User: The target is a bacterial bifunctional deaminase-reductase C-terminal domain-containing protein from Actinomycetota.

Target sequence: MGQIVFDTATTLNGWIADENNSLAWLFAVDQGGLPESGLVPTEATVMVEGSTTYQWVIETESILDHPEKWQQFYGDKPTFVFTTRELPVPAGADVRFVSGSVLDVLPTIEEAAGAGDIWVVGGGDLAGQFLDAGALDEIRLSVAPVALAGGAPLLPRCIGADRLRLVSAAAHGQFARLVYTVTSPE

Starting minibinder sequence: SEKYRELMREMFRKLANGGSDDPEEASRIIDEFFRKLRDAGEATPEIYQEVFTLLLKMFSAALGN

Advisor: All structures and binding effects described here are computed predictions, not laboratory measurements.

User: Binder E50, in helix 3, rests against target P35. Does E50S weaken binding?

Advisor: No, predicted binding looks unaffected. Serine finds no lasting partner, so the P35 contact probably contributes little. The starting design remains the reference, the best so far.

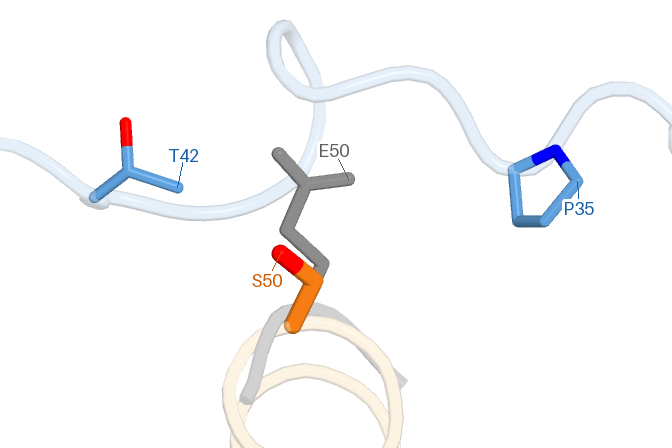
E50S near target P35 and T42, with the old side chain gray, the new one orange and target residues blue. Each close-up shows one of several predicted models, with close polar atoms joined by dashes; the text follows the consensus of the predictions, so the two can differ.

User: In binder helix 3, Y48 grazes target Q72 and F73, while L54 meets target L34 and V40. Would Y48H/L54F raise or lower binding?

Advisor: Lower it, according to the prediction. H48 stays marginal, and F54 keeps target V40 but trades L34 for P35. The ring may fit less well than leucine, though neither mutation is tested alone.

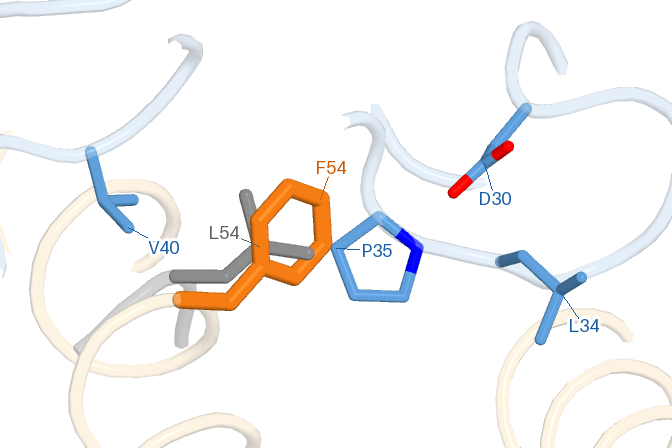
L54F beside target L34, P35 and V40.

User: Binder F52, in helix 3, sits against target V57, F73 and Y74. Is F52N/L54M, which also replaces that leucine, a gain or a loss?

Advisor: A predicted loss. The binder cannot be placed reliably, so its new contacts are unknown. A small polar asparagine plausibly suits this hydrophobic patch poorly, but methionine may share the blame.

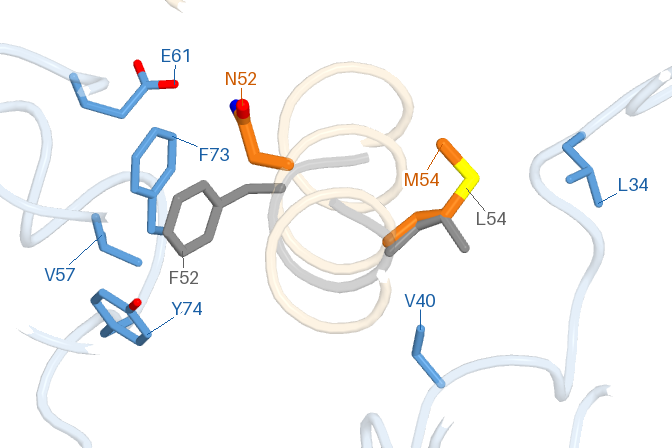
F52N/L54M with target L34, V40, V57, F73 and Y74.

User: Binder L15 in helix 1 touches target F27, and binder M58 in helix 3 touches target L26 and F27. Describe how L15F/M58Y binds compared with the reference.

Advisor: It is predicted to bind more tightly and becomes the reference. Both rings keep those contacts, and Y58 also reaches target A9 and hydrogen-bonds to target Q31. More aromatic surface around F27 may explain the gain, which belongs to the pair.

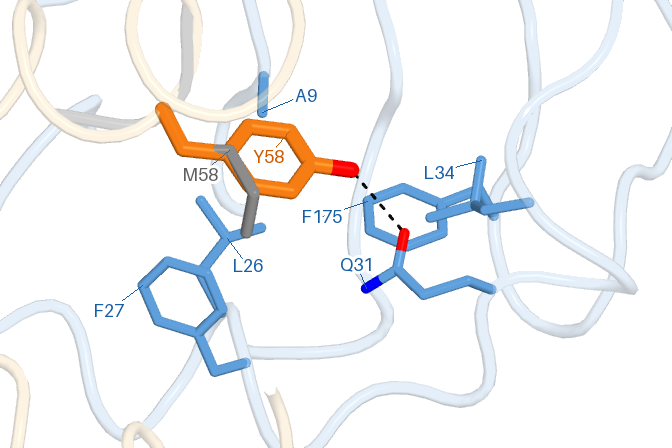
M58Y among target A9, L26, F27 and Q31.

User: Binder L54 now touches target V40, and binder L63, late in helix 3, touches target T52, T53 and W56. With L54D/L63Q, would the binder hold on more firmly?

Advisor: No, far less firmly in the prediction, and no dependable binding arrangement emerges. One possible cause is the cost of stripping water from a charged aspartate beside nonpolar V40.

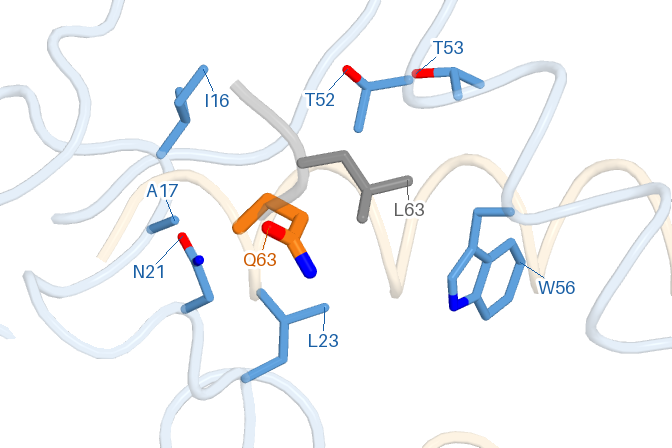
L63Q, with the variant laid onto the earlier design's pose, near target T52, T53 and W56.

User: Binder T53, in helix 3, contacts target V40, P41, T42 and W119. Tell me whether T53L improves affinity.

Advisor: Yes, predicted affinity improves, and T53L joins the reference. Leucine keeps only W119 of those partners, so the benefit may come from a better hydrophobic match to that ring. Contacts also shift elsewhere: binder Q49 gains a hydrogen bond to the backbone of target F73, while binder S60 loses one to target V121.

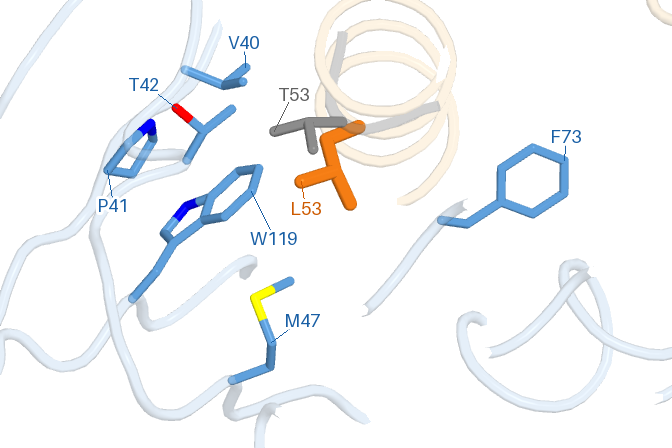
Binder T53L with target V40, P41, T42 and W119.

User: Binder F52 currently lies against target V57 and F73. Does F52W weaken binding?

Advisor: No, modelled binding is about the same, so F52 stays. Tryptophan adds target W56, E61 and Y74, hydrogen-bonding to the last. The patch seems to accept a larger ring without rewarding it.

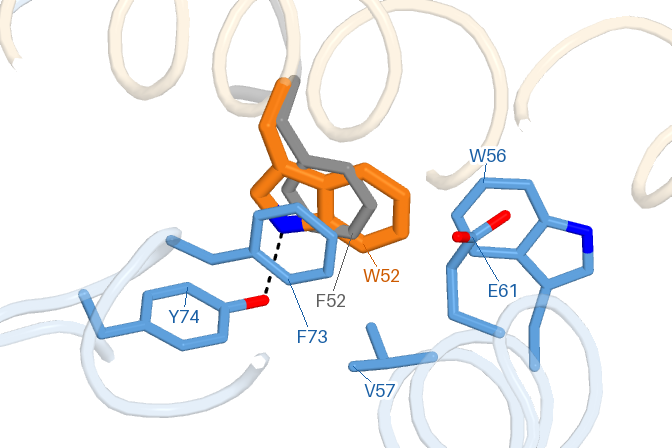
F52W among target W56, V57, E61, F73 and Y74.

User: Binder R9, in helix 1, forms a salt bridge with target D30 and touches G32. Binder F59, in helix 3, meets target L23, F27 and W56. Would R9H/F59M raise or lower binding?

Advisor: Neither; binding is expected to stay level, and the reference stands. H9 has no stable contact, while M59 retains F27 and W56. The salt bridge appears dispensable, and methionine probably supplies enough nonpolar surface.

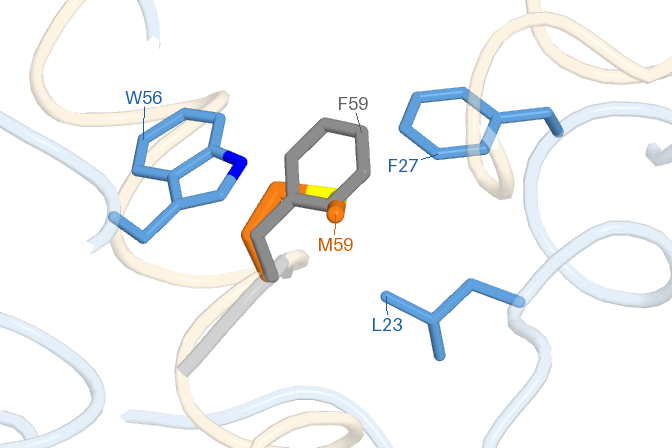
F59M beside target L23, F27 and W56.

User: Binder Y58 touches target A9, L26 and F27 and hydrogen-bonds to Q31. The binder's terminal N65 touches target G50 and hydrogen-bonds with target T52 and T53. Is Y58R/N65Q a gain or a loss?

Advisor: A loss, as computed. R58 keeps its predecessor's partners except A9, Q65 makes backbone hydrogen bonds with target G50 and T53, and binder K57 loses its bond to target S142. Arginine's charge may sit badly among nonpolar residues, although Q65 could contribute.

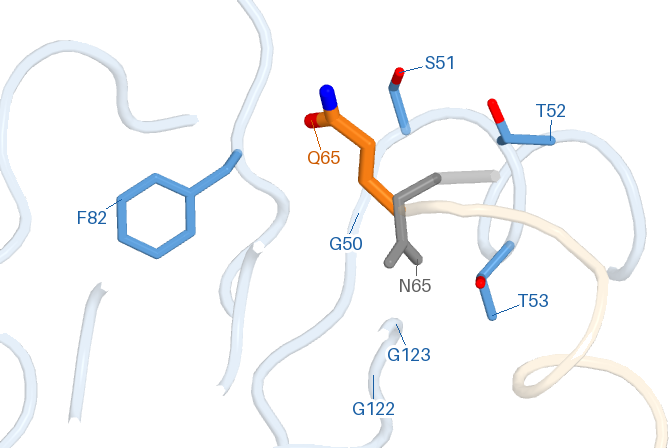
N65Q near target G50, T52 and T53.

User: Binder F15 leans on target F27, as Y58 does. Describe how F15L/Y58R binds compared with the reference.

Advisor: It is predicted to bind more weakly. L15 still touches F27, and R58 again bonds to target Q31 but misses A9. Two weaker designs now share Y58R, suggesting that the hydrogen bond cannot substitute for the ring, though neither isolates it.

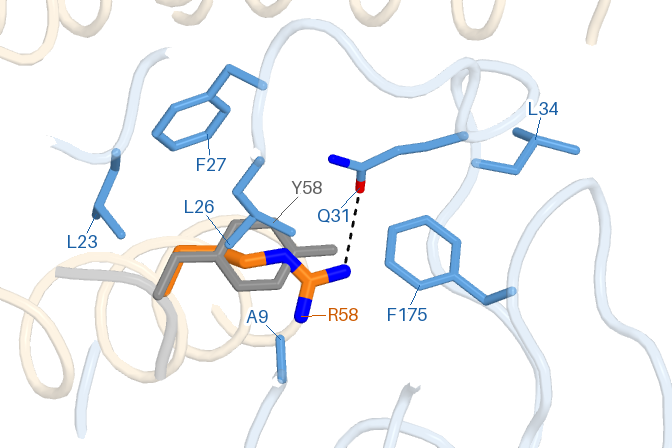
Y58R with target A9, L26, F27 and Q31.

User: Binder I30, in helix 2, touches target W56, and binder N65 holds target G50, T52 and T53. Would I30Y/N65H give a firmer grip?

Advisor: No, the predicted grip is looser. Y30 contacts target E61 and F73 instead, binder F34 loses F73, and H65 only brushes target N21. Tyrosine may crowd out its neighbor, and the lost terminal hydrogen bonds may also matter.

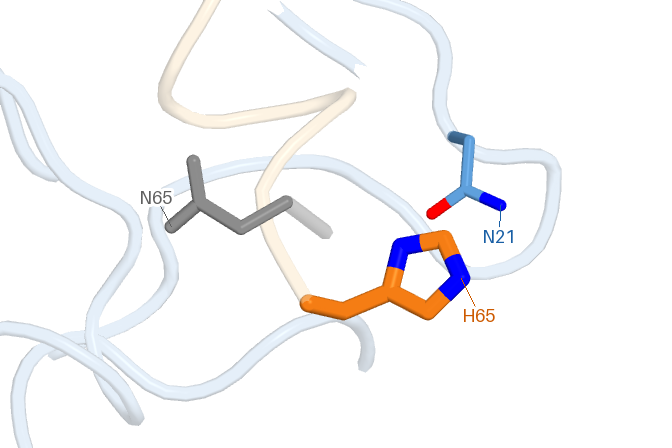
N65H near target N21, with the old binder laid onto the new pose.

User: Binder A61, in helix 3, sits against target I16. Does A61S improve affinity?

Advisor: No, computed affinity is steady, so A61 stays. Serine keeps the contact and hydrogen-bonds to the I16 backbone, perhaps just repaying the cost of taking its hydroxyl out of water.

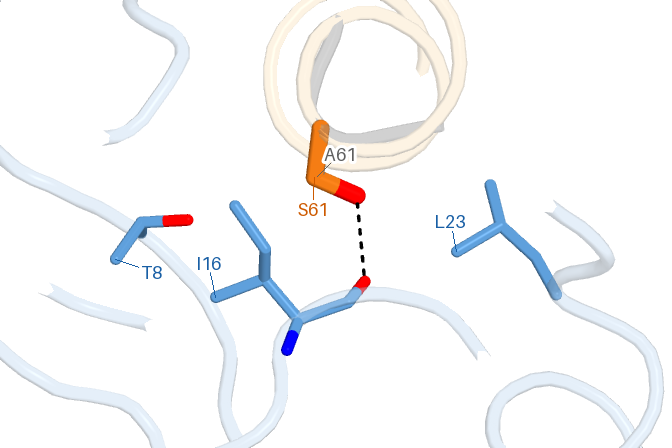
A61S beside target T8, I16 and L23.

User: Binder L63 lies against target T52, T53 and W56. Does L63Q alone weaken binding?

Advisor: No, it looks unaffected in the prediction, and the reference is unchanged. Glutamine seems long enough to keep the same partners. This points to L54D as the main problem in L54D/L63Q, although that design also lacks T53L.

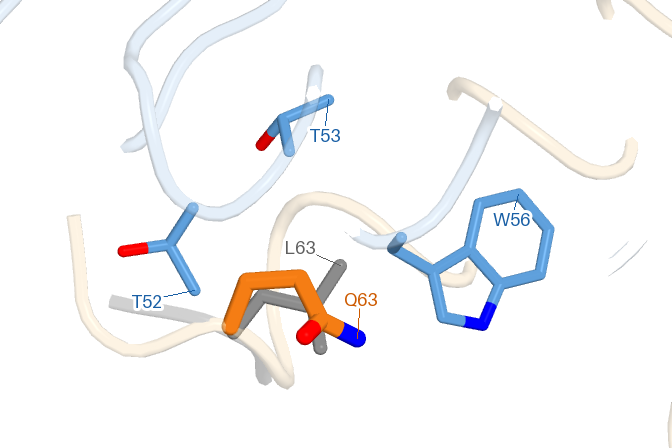
L63Q with target T52, T53 and W56.

User: Binder F34, in helix 2, touches target F73, and binder L56, in helix 3, touches target T53, Y74 and V121. Would F34H/L56M raise or lower binding?

Advisor: Neither, by the prediction, so the pair is not carried forward. H34 loses steady contact, while M56 adds target V57 and W119. Both mutations could be neutral, or their effects could cancel.

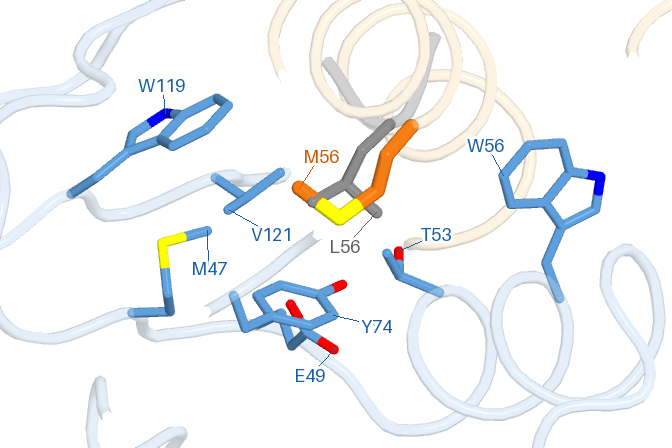
L56M among target T53, Y74, W119 and V121.

User: Binder P23, in helix 2, has no consistent target contact, and binder Y48 only skims target F73. Is P23Q/Y48V a gain or a loss?

Advisor: A predicted gain, making this the reference. Q23 lies against target W56 and hydrogen-bonds to target E59 and T60, while V48 settles onto F73. Glutamine offers polar groups that proline lacks, and compact valine may fit more snugly than tyrosine; either could drive the improvement.

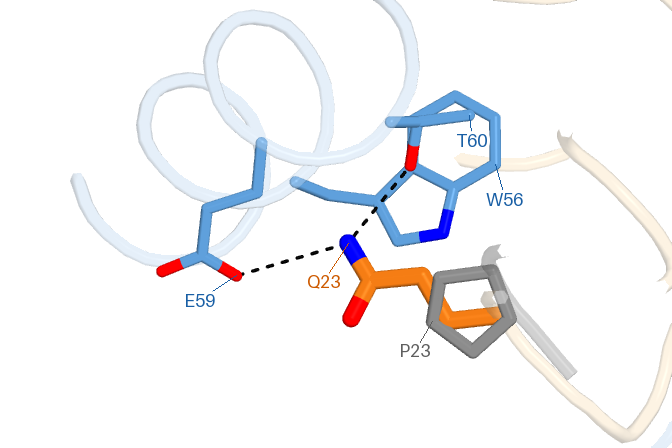
P23Q beside target W56, E59 and T60.

User: Binder K57, in helix 3, forms a salt bridge with target D7. It also touches target T8 and W119, bonds to the L39 backbone and sits near positively charged R177. Binder L63 touches target T52 and W56. Describe how K57Q/L63S binds compared with the reference.

Advisor: It is expected to bind more weakly. Q57 hydrogen-bonds to D7 but gives up the salt bridge and the L39 bond. S63 keeps T52 and bonds to target T53, but loses W56. The new hydrogen bonds apparently cannot make up for the lost charge pairing and packing.

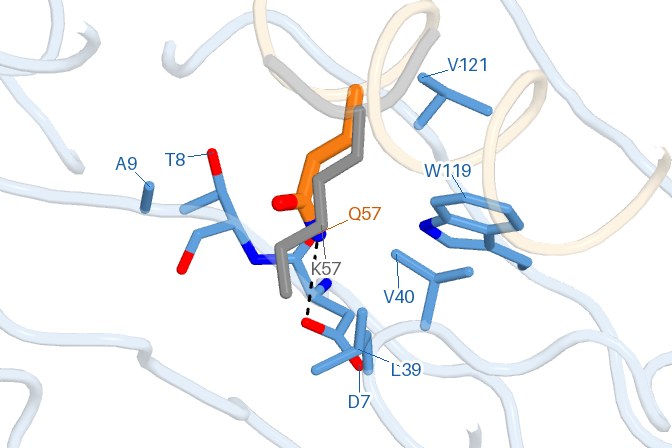
K57Q among target D7, T8, L39 and W119.

User: Which design is best overall, and what does this target want from a binder?

Advisor: The best carries L15F/P23Q/Y48V/T53L/M58Y. It is predicted to bind far better than the start, with a confidently modelled interface.

Its sequence: SEKYRELMREMFRKFANGGSDDQEEASRIIDEFFRKLRDAGEATPEIVQEVFLLLLKYFSAALGN

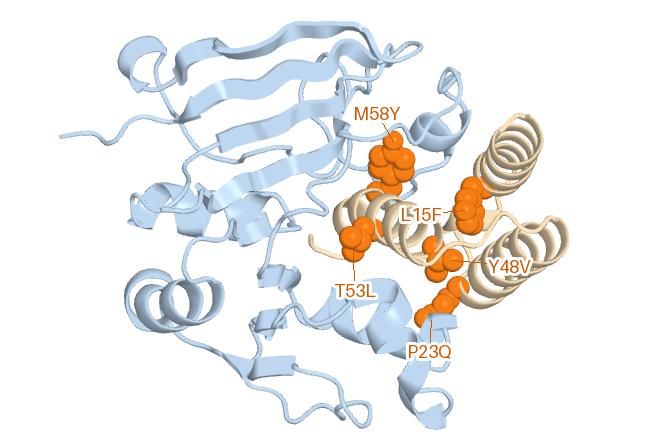
The whole final complex, with the target pale blue, the binder pale orange and side chains that differ from the start as orange spheres.

The predictions favor a largely hydrophobic helix 3 carrying the interface, supported by the other helices. The clearest single preference is leucine at binder position 53, against target W119. Aromatic F15 and Y58 are favored together around target F27, as are polar Q23 by target E59 and T60 and compact V48 on target F73. Binder L54 on target V40 and positive K57 by target D7 look worth keeping, though the evidence comes from paired mutations.

There is latitude elsewhere on the binder: position 52 accepts phenylalanine or tryptophan, 63 accepts leucine or glutamine, and 50 and 61 tolerate serine. Judging from the weaker pairs, the predictions disfavor aspartate at 54 most strongly. They also argue against arginine at 58, asparagine at 52, bulky rings at 30 or 54, removing the charge at 57 while shortening 63, and replacing N65. Added contacts alone do not ensure tighter predicted binding.